Interviewer: The target is ribosomal RNA small subunit methyltransferase G from unclassified Deltaproteobacteria: MSMYQAAQKVLEDYFAEAHLEVTPRIVEQFDVYTRLLVETNERTNLIGPFDALRIVEELFCDSLRLLQVVSIPDGAWVLDVGSGAGFPGLPLKIVQPSILLRLVEPRRHRNAFLGLVARELALENVERLSCKIEDLPPTPHALVCSKAFLPVEHWPQVAAPFCGEQGIIGVLGSLQEWERCAPALGLGERFGMVERVDYRTHTGGKRVAVALSVLAPPATA

The starting design is a 66-residue minibinder: MSRRTKIALFLIEMLFELDENDGDIDAEEAKRKAREFRDDNEDLPPMTDEEVDAIVDDQLRDLNIV

Predicted starting complex, target first:
């Protein structure tokens, strides 16, 4: 059994556990994405020391944990900030193709990789923004998420201007970082805790996915 | 893997090196290097200069590179 077949089995087991629909097209899209990641990473160290199994467990499934804390309406805008090699945005788009995805990634080689993935997977309604988040005019989104972009301490404040009225900030991180930073985030004042799930990676690392709402709109004067 | 995808992967590697050095991209240099990549890789399906150049142009245009 090849490493790609083993990785596919891990993905399918996660989909069953998470009650996510698996189709032959979704399986094919994740398989192609895995192969592109492995190939590109050999040349550019795009994602670090990852093999196909780690890609599925620590990048794909970790990204999809957001679906356990947020329900994204069909046709809703999703903003992925500091998208890198496409996390968490592209896994979300593969599973829920009805979302309108924006990927913010200023590095040219990373942005080019995102374009390659979108083309090879035939993804529609994926916008790639080659800018820093500081330079993006705020527009409303149903979900604003990131993976490994900013520390938990700073991410919600940066994300908040991009949330629509019922928009959710998606937080992915280590449990240790969340517990260290959460007391200072202004929960109950600036941000509301909507939902949280704690989980482990295959190697035993403790992770958390959190959905936050924005409670205090920015002052206008 | 298609010959278009292999050229695209080469361009991503080239862009990585430029990004690491804060380098500017030159479209004609990118085309020359992509043609060299084609010539140095016997396993690639045959491509004309025009086919290589078109792939490079499409990818650079897609990136909005200045």
């Amino acid at each position: 059994m090849s490493m790609y077949q083993a990785a596919q089995k891990v993905l399918e087991d996660y989909f069953a556990e998470a009650h996510l629909e698996v189709t032959p097209r979704i399986v094919e899209q994740f398989d192609v994405y895995t192969r592109l990641l492995v190939e590109t990473n050999e040349r550019t160290n795009l994602i670090g020391p990852f093999d196909a199994l780690r890609i599925v467990e620590e990048l794909f499934c970790d990204s999809l944990r957001l679906l356990q804390v947020v329900s994204i309406p069909d046709g809703a805008w999703v903003l992925d900030v500091g998208s890198g090699a496409g996390f968490p945005g592209l896994p979300l788009k593969i599973v829920q193709p009805s979302i309108l995805l924006r990927l913010v990634e200023p590095r040219r080689h990373r942005n080019a990789f995102l374009g390659l993935v979108a083309r090879e997977l035939a993804l529609e309604n994926v916008e790639r923004l080659s800018c820093k988040i500081e330079d993006l005019p705020p527009t409303p989104h149903a979900l604003v998420c990131s993976k490994a972009f900013l520390p938990v301490e700073h991410w919600p404040q940066v994300a908040a201007p991009f949330c629509g009225e019922q928009g959710i900030i998606g937080v992915l991180g280590s449990l240790q970082e969340w517990e260290r930073c959460a007391p200072a985030l202004g929960l109950g004042e600036r941000f509301g805790m909507v939902e949280r799930v704690d989980y482990r990676t295959h190697t035993g690392g403790k992770r958390v996915a959190v959905a936050l709402s924005v409670l205090a709109p920015p002052a206008t004067a | 893997m298609s010959r278009r995808t292999k050229i695209a992967l080469f361009l991503i590697e080239m862009l990585f090196e430029l990004d690491e050095n804060d380098g500017d991209i030159d479209a004609e240099e990118a085309k020359r290097k992509a043609r060299e990549f084609r010539d140095d890789n016997e396993d690639l399906p045959p491509m004309t200069d025009e086919e290589v150049d078109a792939i490079v142009d499409d990818q650079l245009r897609d990136l909005n590179i200045v």

How does it sit?

Designer: Its first helix lies across a mostly helical site. Binder Leu9, Ile12, Leu15 and Phe16 cover a patch including target Thr44, His109, Ala112, Phe113 and Leu116. Binder Asp19 engages target Arg108 and His109, while Leu63, on the third helix, rests against target Asn111 and Ala112. All structures and binding changes here are computed, not measured in a lab.

Interviewer: Is E13K+I65V predicted to compromise recognition of the target?

Designer: Yes, severely. In the first helix, Lys13 gains a salt bridge to target Glu39 but puts positive charge beside target Arg43, where glutamate packed. Repulsion may outweigh the gain. Position 65, in the tail, only grazes target Arg108 either way.

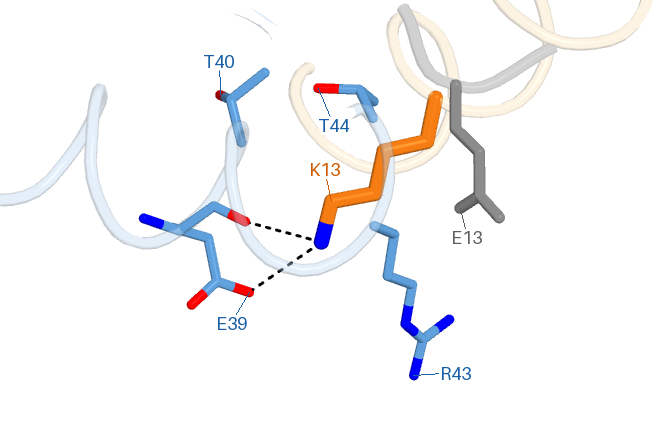
E13K near target Glu39 and Arg43, with the old side chain gray, the new orange and target residues blue. Here and below, any dashes link polar atoms that lie close in one sampled model; the text goes by what most predictions agree on, which may be fewer bonds.

Interviewer: Should I12A+D19E bind less or more avidly than the parent sequence, our best so far?

Designer: Far less avidly, by prediction. No reliable binding arrangement emerges. Alanine probably cannot fill Ile12's place against target Ala112, Phe113 and Leu116, and glutamate might disturb Asp19's hydrogen bonds.

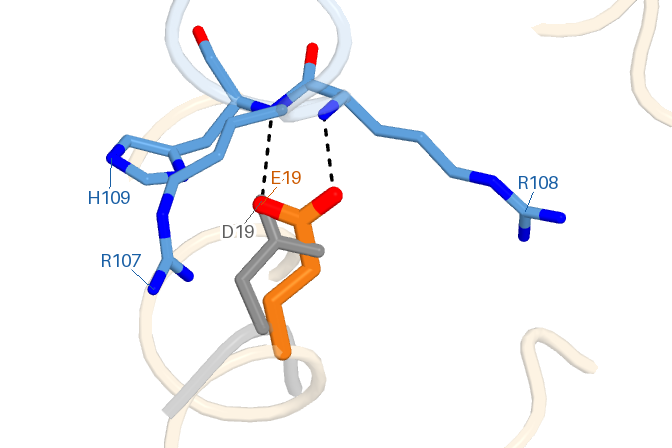
D19E with target Arg107, Arg108 and His109.

Interviewer: True or false: L9F+E13F would boost predicted affinity.

Designer: False; it goes down. Phe9 keeps leucine's contacts with target Glu39 and Leu116 and adds Leu36 and Thr40. Phe13 still meets target Arg43, but without a complementary charge, which may be the cost.

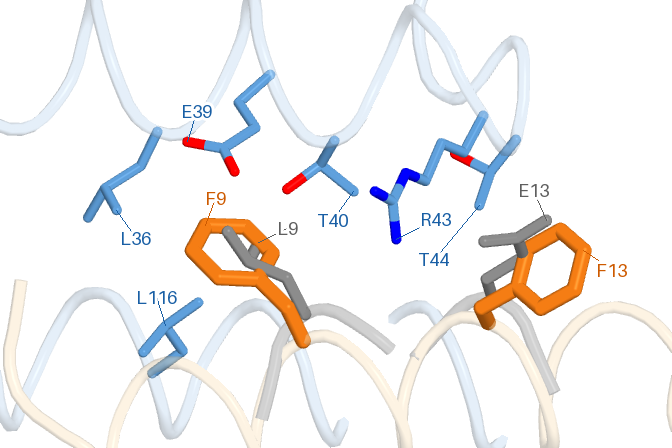
L9F+E13F among target Leu36, Glu39, Thr40, Arg43 and Leu116.

Interviewer: Does L15M+L18Y compromise modelled recognition?

Designer: Yes, it does. Met15 lies against target His109 as leucine did, and position 18 still only skims target Arg108. The contacts don't explain the decline.

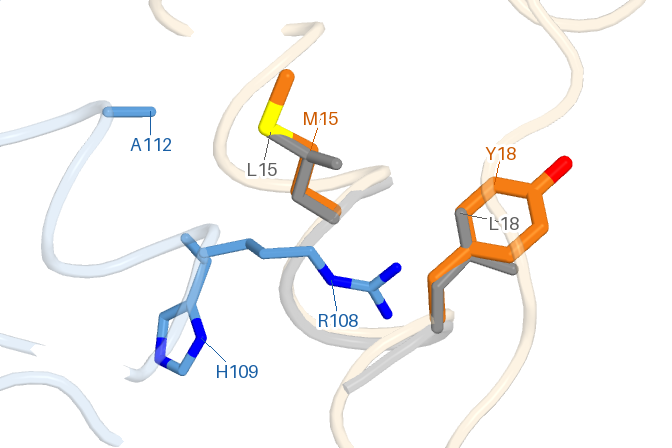
L15M+L18Y with target Arg108, His109 and Ala112.

Interviewer: Is L9M+F16Y expected to bind less or more avidly?

Designer: About equally. Met9 trades target Leu116 for Thr40, while Tyr16 preserves the ring's packing against target Thr44 and His109. The parent sequence stays.

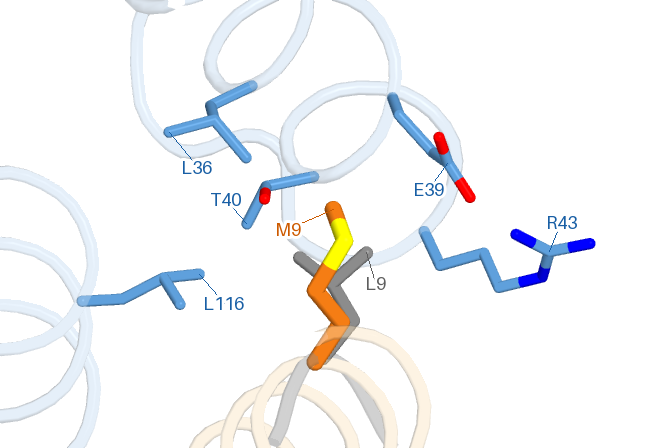
L9M with target Glu39, Thr40 and Leu116.

Interviewer: True or false: A8E+I25V would raise predicted affinity.

Designer: True, it goes up. Ala8 hardly reached target Leu116; Glu8 packs against it and forms a salt bridge with target Arg119. Loop position 25 remains marginal, so Glu8 is the likelier cause, though it isn't tested alone. Both edits enter the parent sequence.

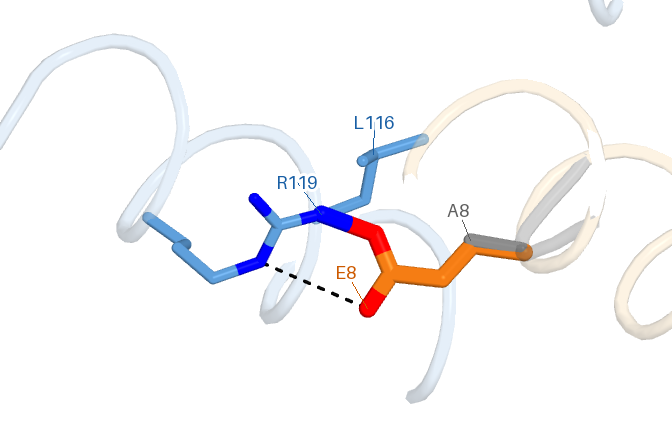
A8E with target Leu116 and Arg119.

Interviewer: Would I12V+D19N compromise recognition in the predictions?

Designer: Yes, badly. The shorter Val12 no longer reaches target Leu116. Neutral Asn19 still touches target His109 but loses aspartate's salt bridge to Arg108 and its hydrogen bonds. Either loss could matter.

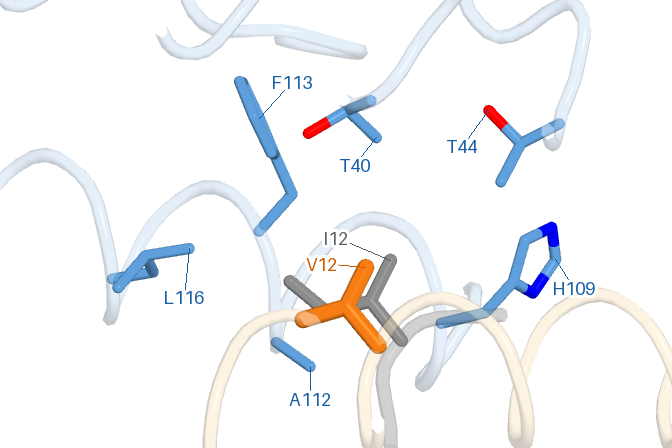
I12V with target Ala112, Phe113 and Leu116.

Interviewer: Does L18V+E20Q bind less or more avidly, as modelled?

Designer: Much the same. Before and after, these first-helix positions only brush target Arg108 and Arg107 respectively, so little seems at stake. Neither edit is kept.

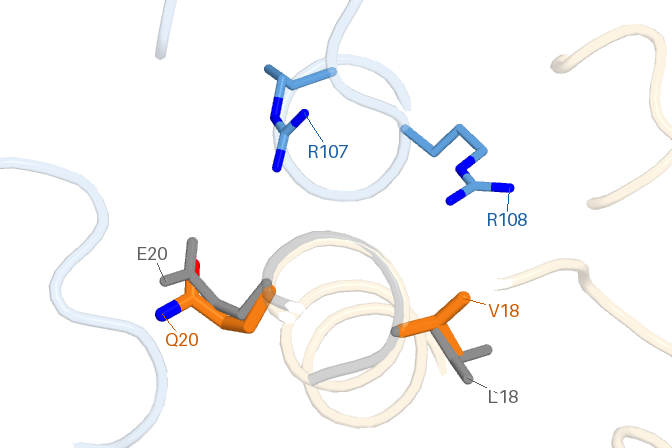
L18V+E20Q with target Arg107 and Arg108.

Interviewer: True or false: L9I+I65L should boost computed affinity.

Designer: True, it rises. Ile9 retains target Glu39 and Leu116 and adds Thr40, while Leu65 settles against target Arg108, which isoleucine scarcely met. Binder Lys6 also gains a salt bridge to target Glu39. Snugger packing at either edited position may help, and both edits join the parent sequence.

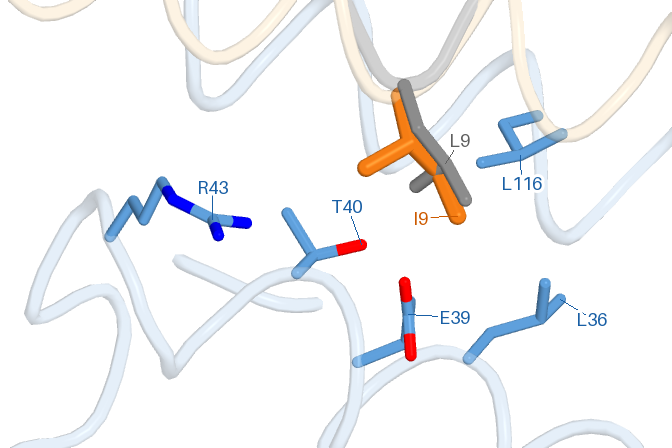
L9I with target Glu39, Thr40 and Leu116.

Interviewer: Is recognition expected to suffer with F10I+D19E?

Designer: Yes, it suffers. Ile10 reaches target Arg43, where phenylalanine had no steady contact. Glu19 reproduces aspartate's interactions, but the binder's Gly23 loses its backbone hydrogen bond to target Arg108. The longer acid may shift that loop.

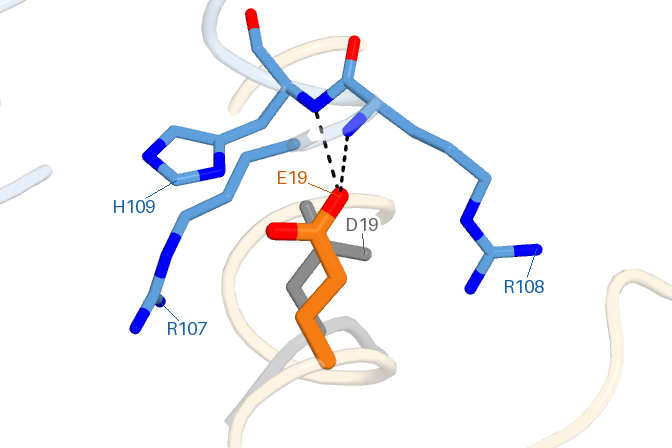
D19E beside target Arg107, Arg108 and His109.

Interviewer: Would R4M+I12N bind less or more avidly?

Designer: Far less avidly, the predictions say. Met4 removes a like charge beside target Arg119. Asn12, however, keeps only target His109, hydrogen-bonding to its backbone, and leaves Ala112, Phe113 and Leu116. A polar side chain probably suits that hydrophobic patch poorly.

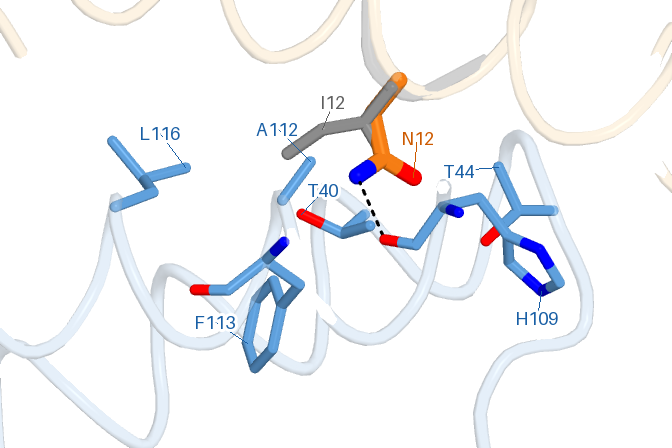
I12N with target His109, Ala112, Phe113 and Leu116.

Interviewer: True or false: F16Y+D40N would lift predicted affinity.

Designer: False; it stays about level. Tyr16 again covers target Thr44 and His109, suggesting room for the hydroxyl. Position 40, on the binder's second helix, has no lasting target contact either way. The parent sequence is unchanged.

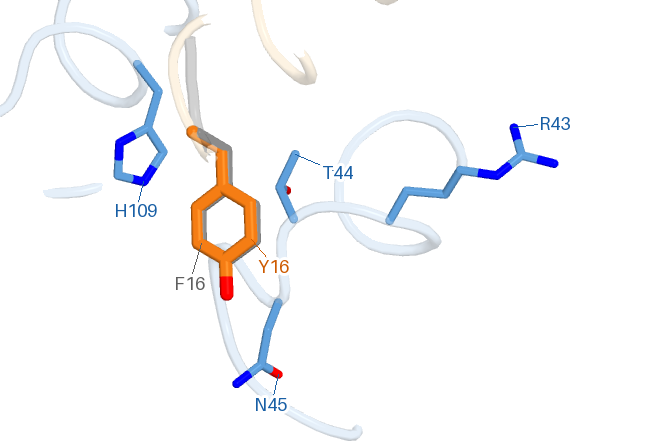
F16Y with target Thr44 and His109.

Interviewer: Does F16Q+L63F compromise predicted recognition?

Designer: Yes, greatly. Gln16 keeps the same neighbors but lacks the ring's broad nonpolar face. Phe63 adds target Arg108 to Asn111 and Ala112, while binder Ile9 slips off target Leu116. Lost aromatic packing or added bulk could be responsible.

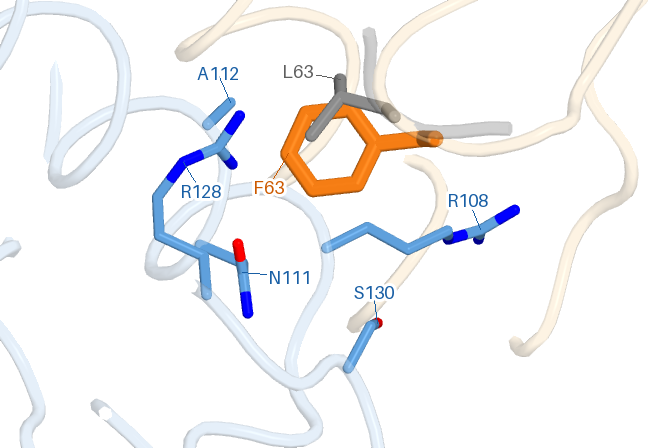
L63F with target Arg108, Asn111 and Ala112.

Interviewer: Is I9R+D19T modelled to bind less or more avidly?

Designer: Much less avidly, with no dependable placement on the target. Arginine brings charge where Ile9 packed against target Leu116, and threonine cannot replace Asp19's salt bridge to target Arg108. Both plausibly hurt.

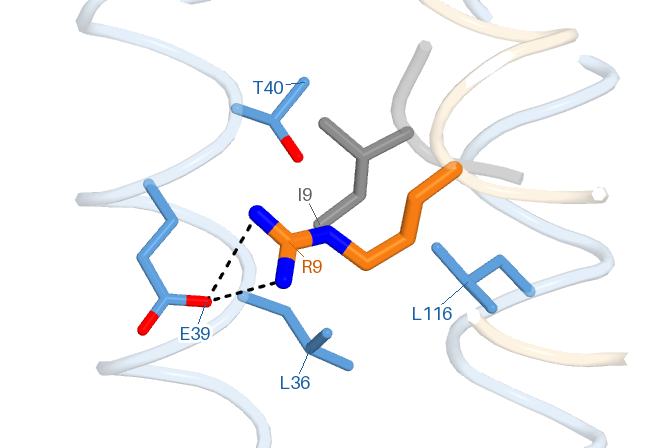
I9R with target Leu36, Glu39, Thr40 and Leu116.

Interviewer: True or false: R4L+E13Y would boost expected affinity.

Designer: False; it falls sharply. Leu4 loses arginine's packing against target Arg119. Tyr13 hydrogen-bonds to the backbone of target Glu39 but gives up the salt bridge that Glu13 makes with Arg43 in the parent sequence. The new contacts apparently cannot compensate.

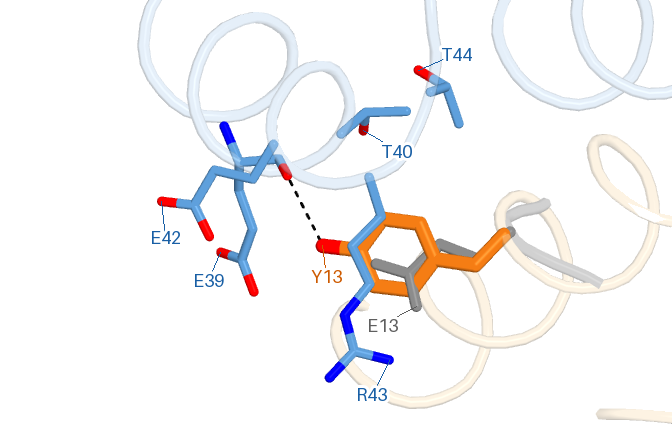
E13Y with target Glu39, Thr40, Arg43 and Thr44.

Interviewer: Is I12L+E13V predicted to compromise recognition?

Designer: Yes, heavily. Leu12 gains target Thr40 but loses Leu116, suggesting that shape matters as well as hydrophobicity. Val13 still touches target Arg43 and Thr44, without the salt bridge.

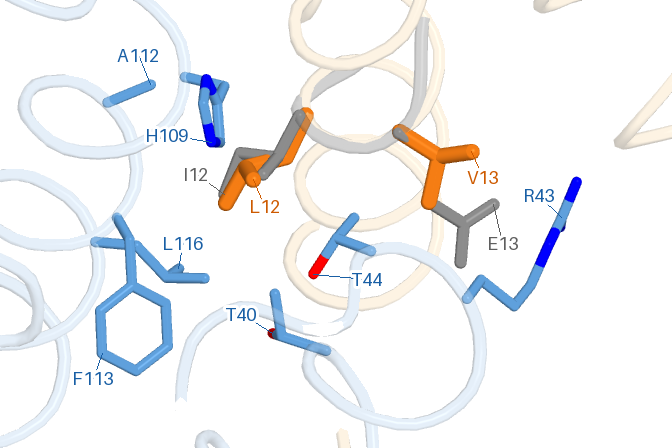
I12L+E13V with target Thr40, Arg43, Thr44 and Leu116.

Interviewer: Should M1K+L63Y bind less or more avidly?

Designer: Less avidly, as computed. At the binder's N-terminus, Lys1 touches target Glu39 as methionine did, forming no salt bridge. Tyr63 keeps target Ala112 but loses Asn111, perhaps because a ring fits less well than leucine.

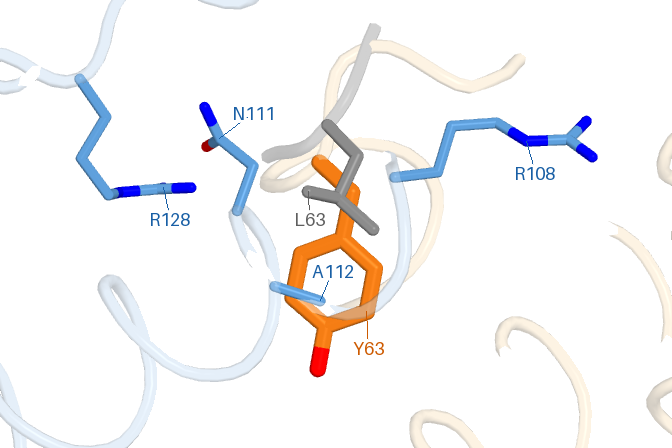
L63Y with target Asn111 and Ala112.

Interviewer: True or false: L15M+L63W would raise modelled affinity.

Designer: False; it drops steeply. Met15 adds target Arg108 to His109, but Trp63 loses target Asn111, and binder Leu65 comes away from Arg108. The large ring may displace the binder's tail, although L15M also appeared in an earlier design predicted to be weaker.

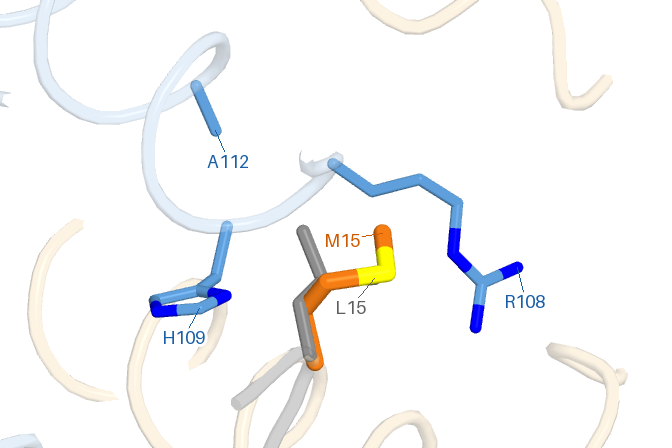
L15M with target Arg108, His109 and Ala112.

Interviewer: Which design comes out best overall?

Designer: The one carrying A8E+L9I+I25V+I65L, with a confidently modelled interface and better predicted binding than the start: MSRRTKIEIFLIEMLFELDENDGDVDAEEAKRKAREFRDDNEDLPPMTDEEVDAIVDDQLRDLNLV

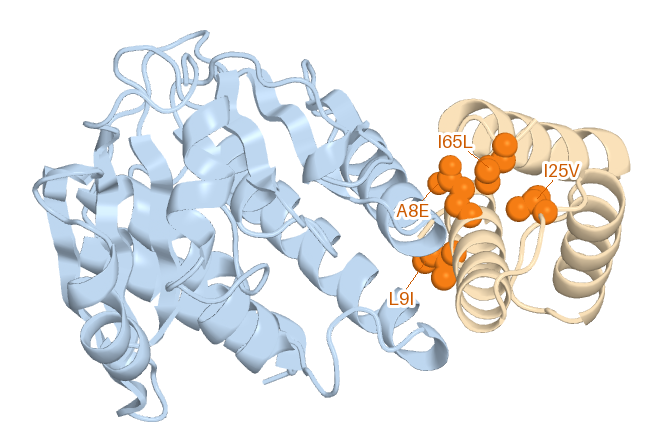
The final complex, with the target pale blue, the binder pale orange and side chains that differ from the start as orange spheres.

Interviewer: What does this target want from a binder?

Designer: Edits came in pairs, so individual preferences are inferences. The predictions favor a helix with a hydrophobic face: Ile9 against target Thr40 and Leu116, Ile12 over target Ala112, Phe113 and Leu116, Leu15 against target His109, and phenylalanine or tyrosine at 16 against target Thr44 and His109. Around that face, they favor acids meeting the target's arginines: Glu8 with Arg119, Glu13 with Arg43, and Asp19 with Arg108, where it also hydrogen-bonds to the backbone and to His109. Leucines at 63 and 65 extend the packing to target Asn111, Ala112 and Arg108.

They disfavor shrinking, reshaping or polarizing Ile12, replacing Glu13 or Asp19, putting arginine at 9 or glutamine at 16, and placing an aromatic ring at 63.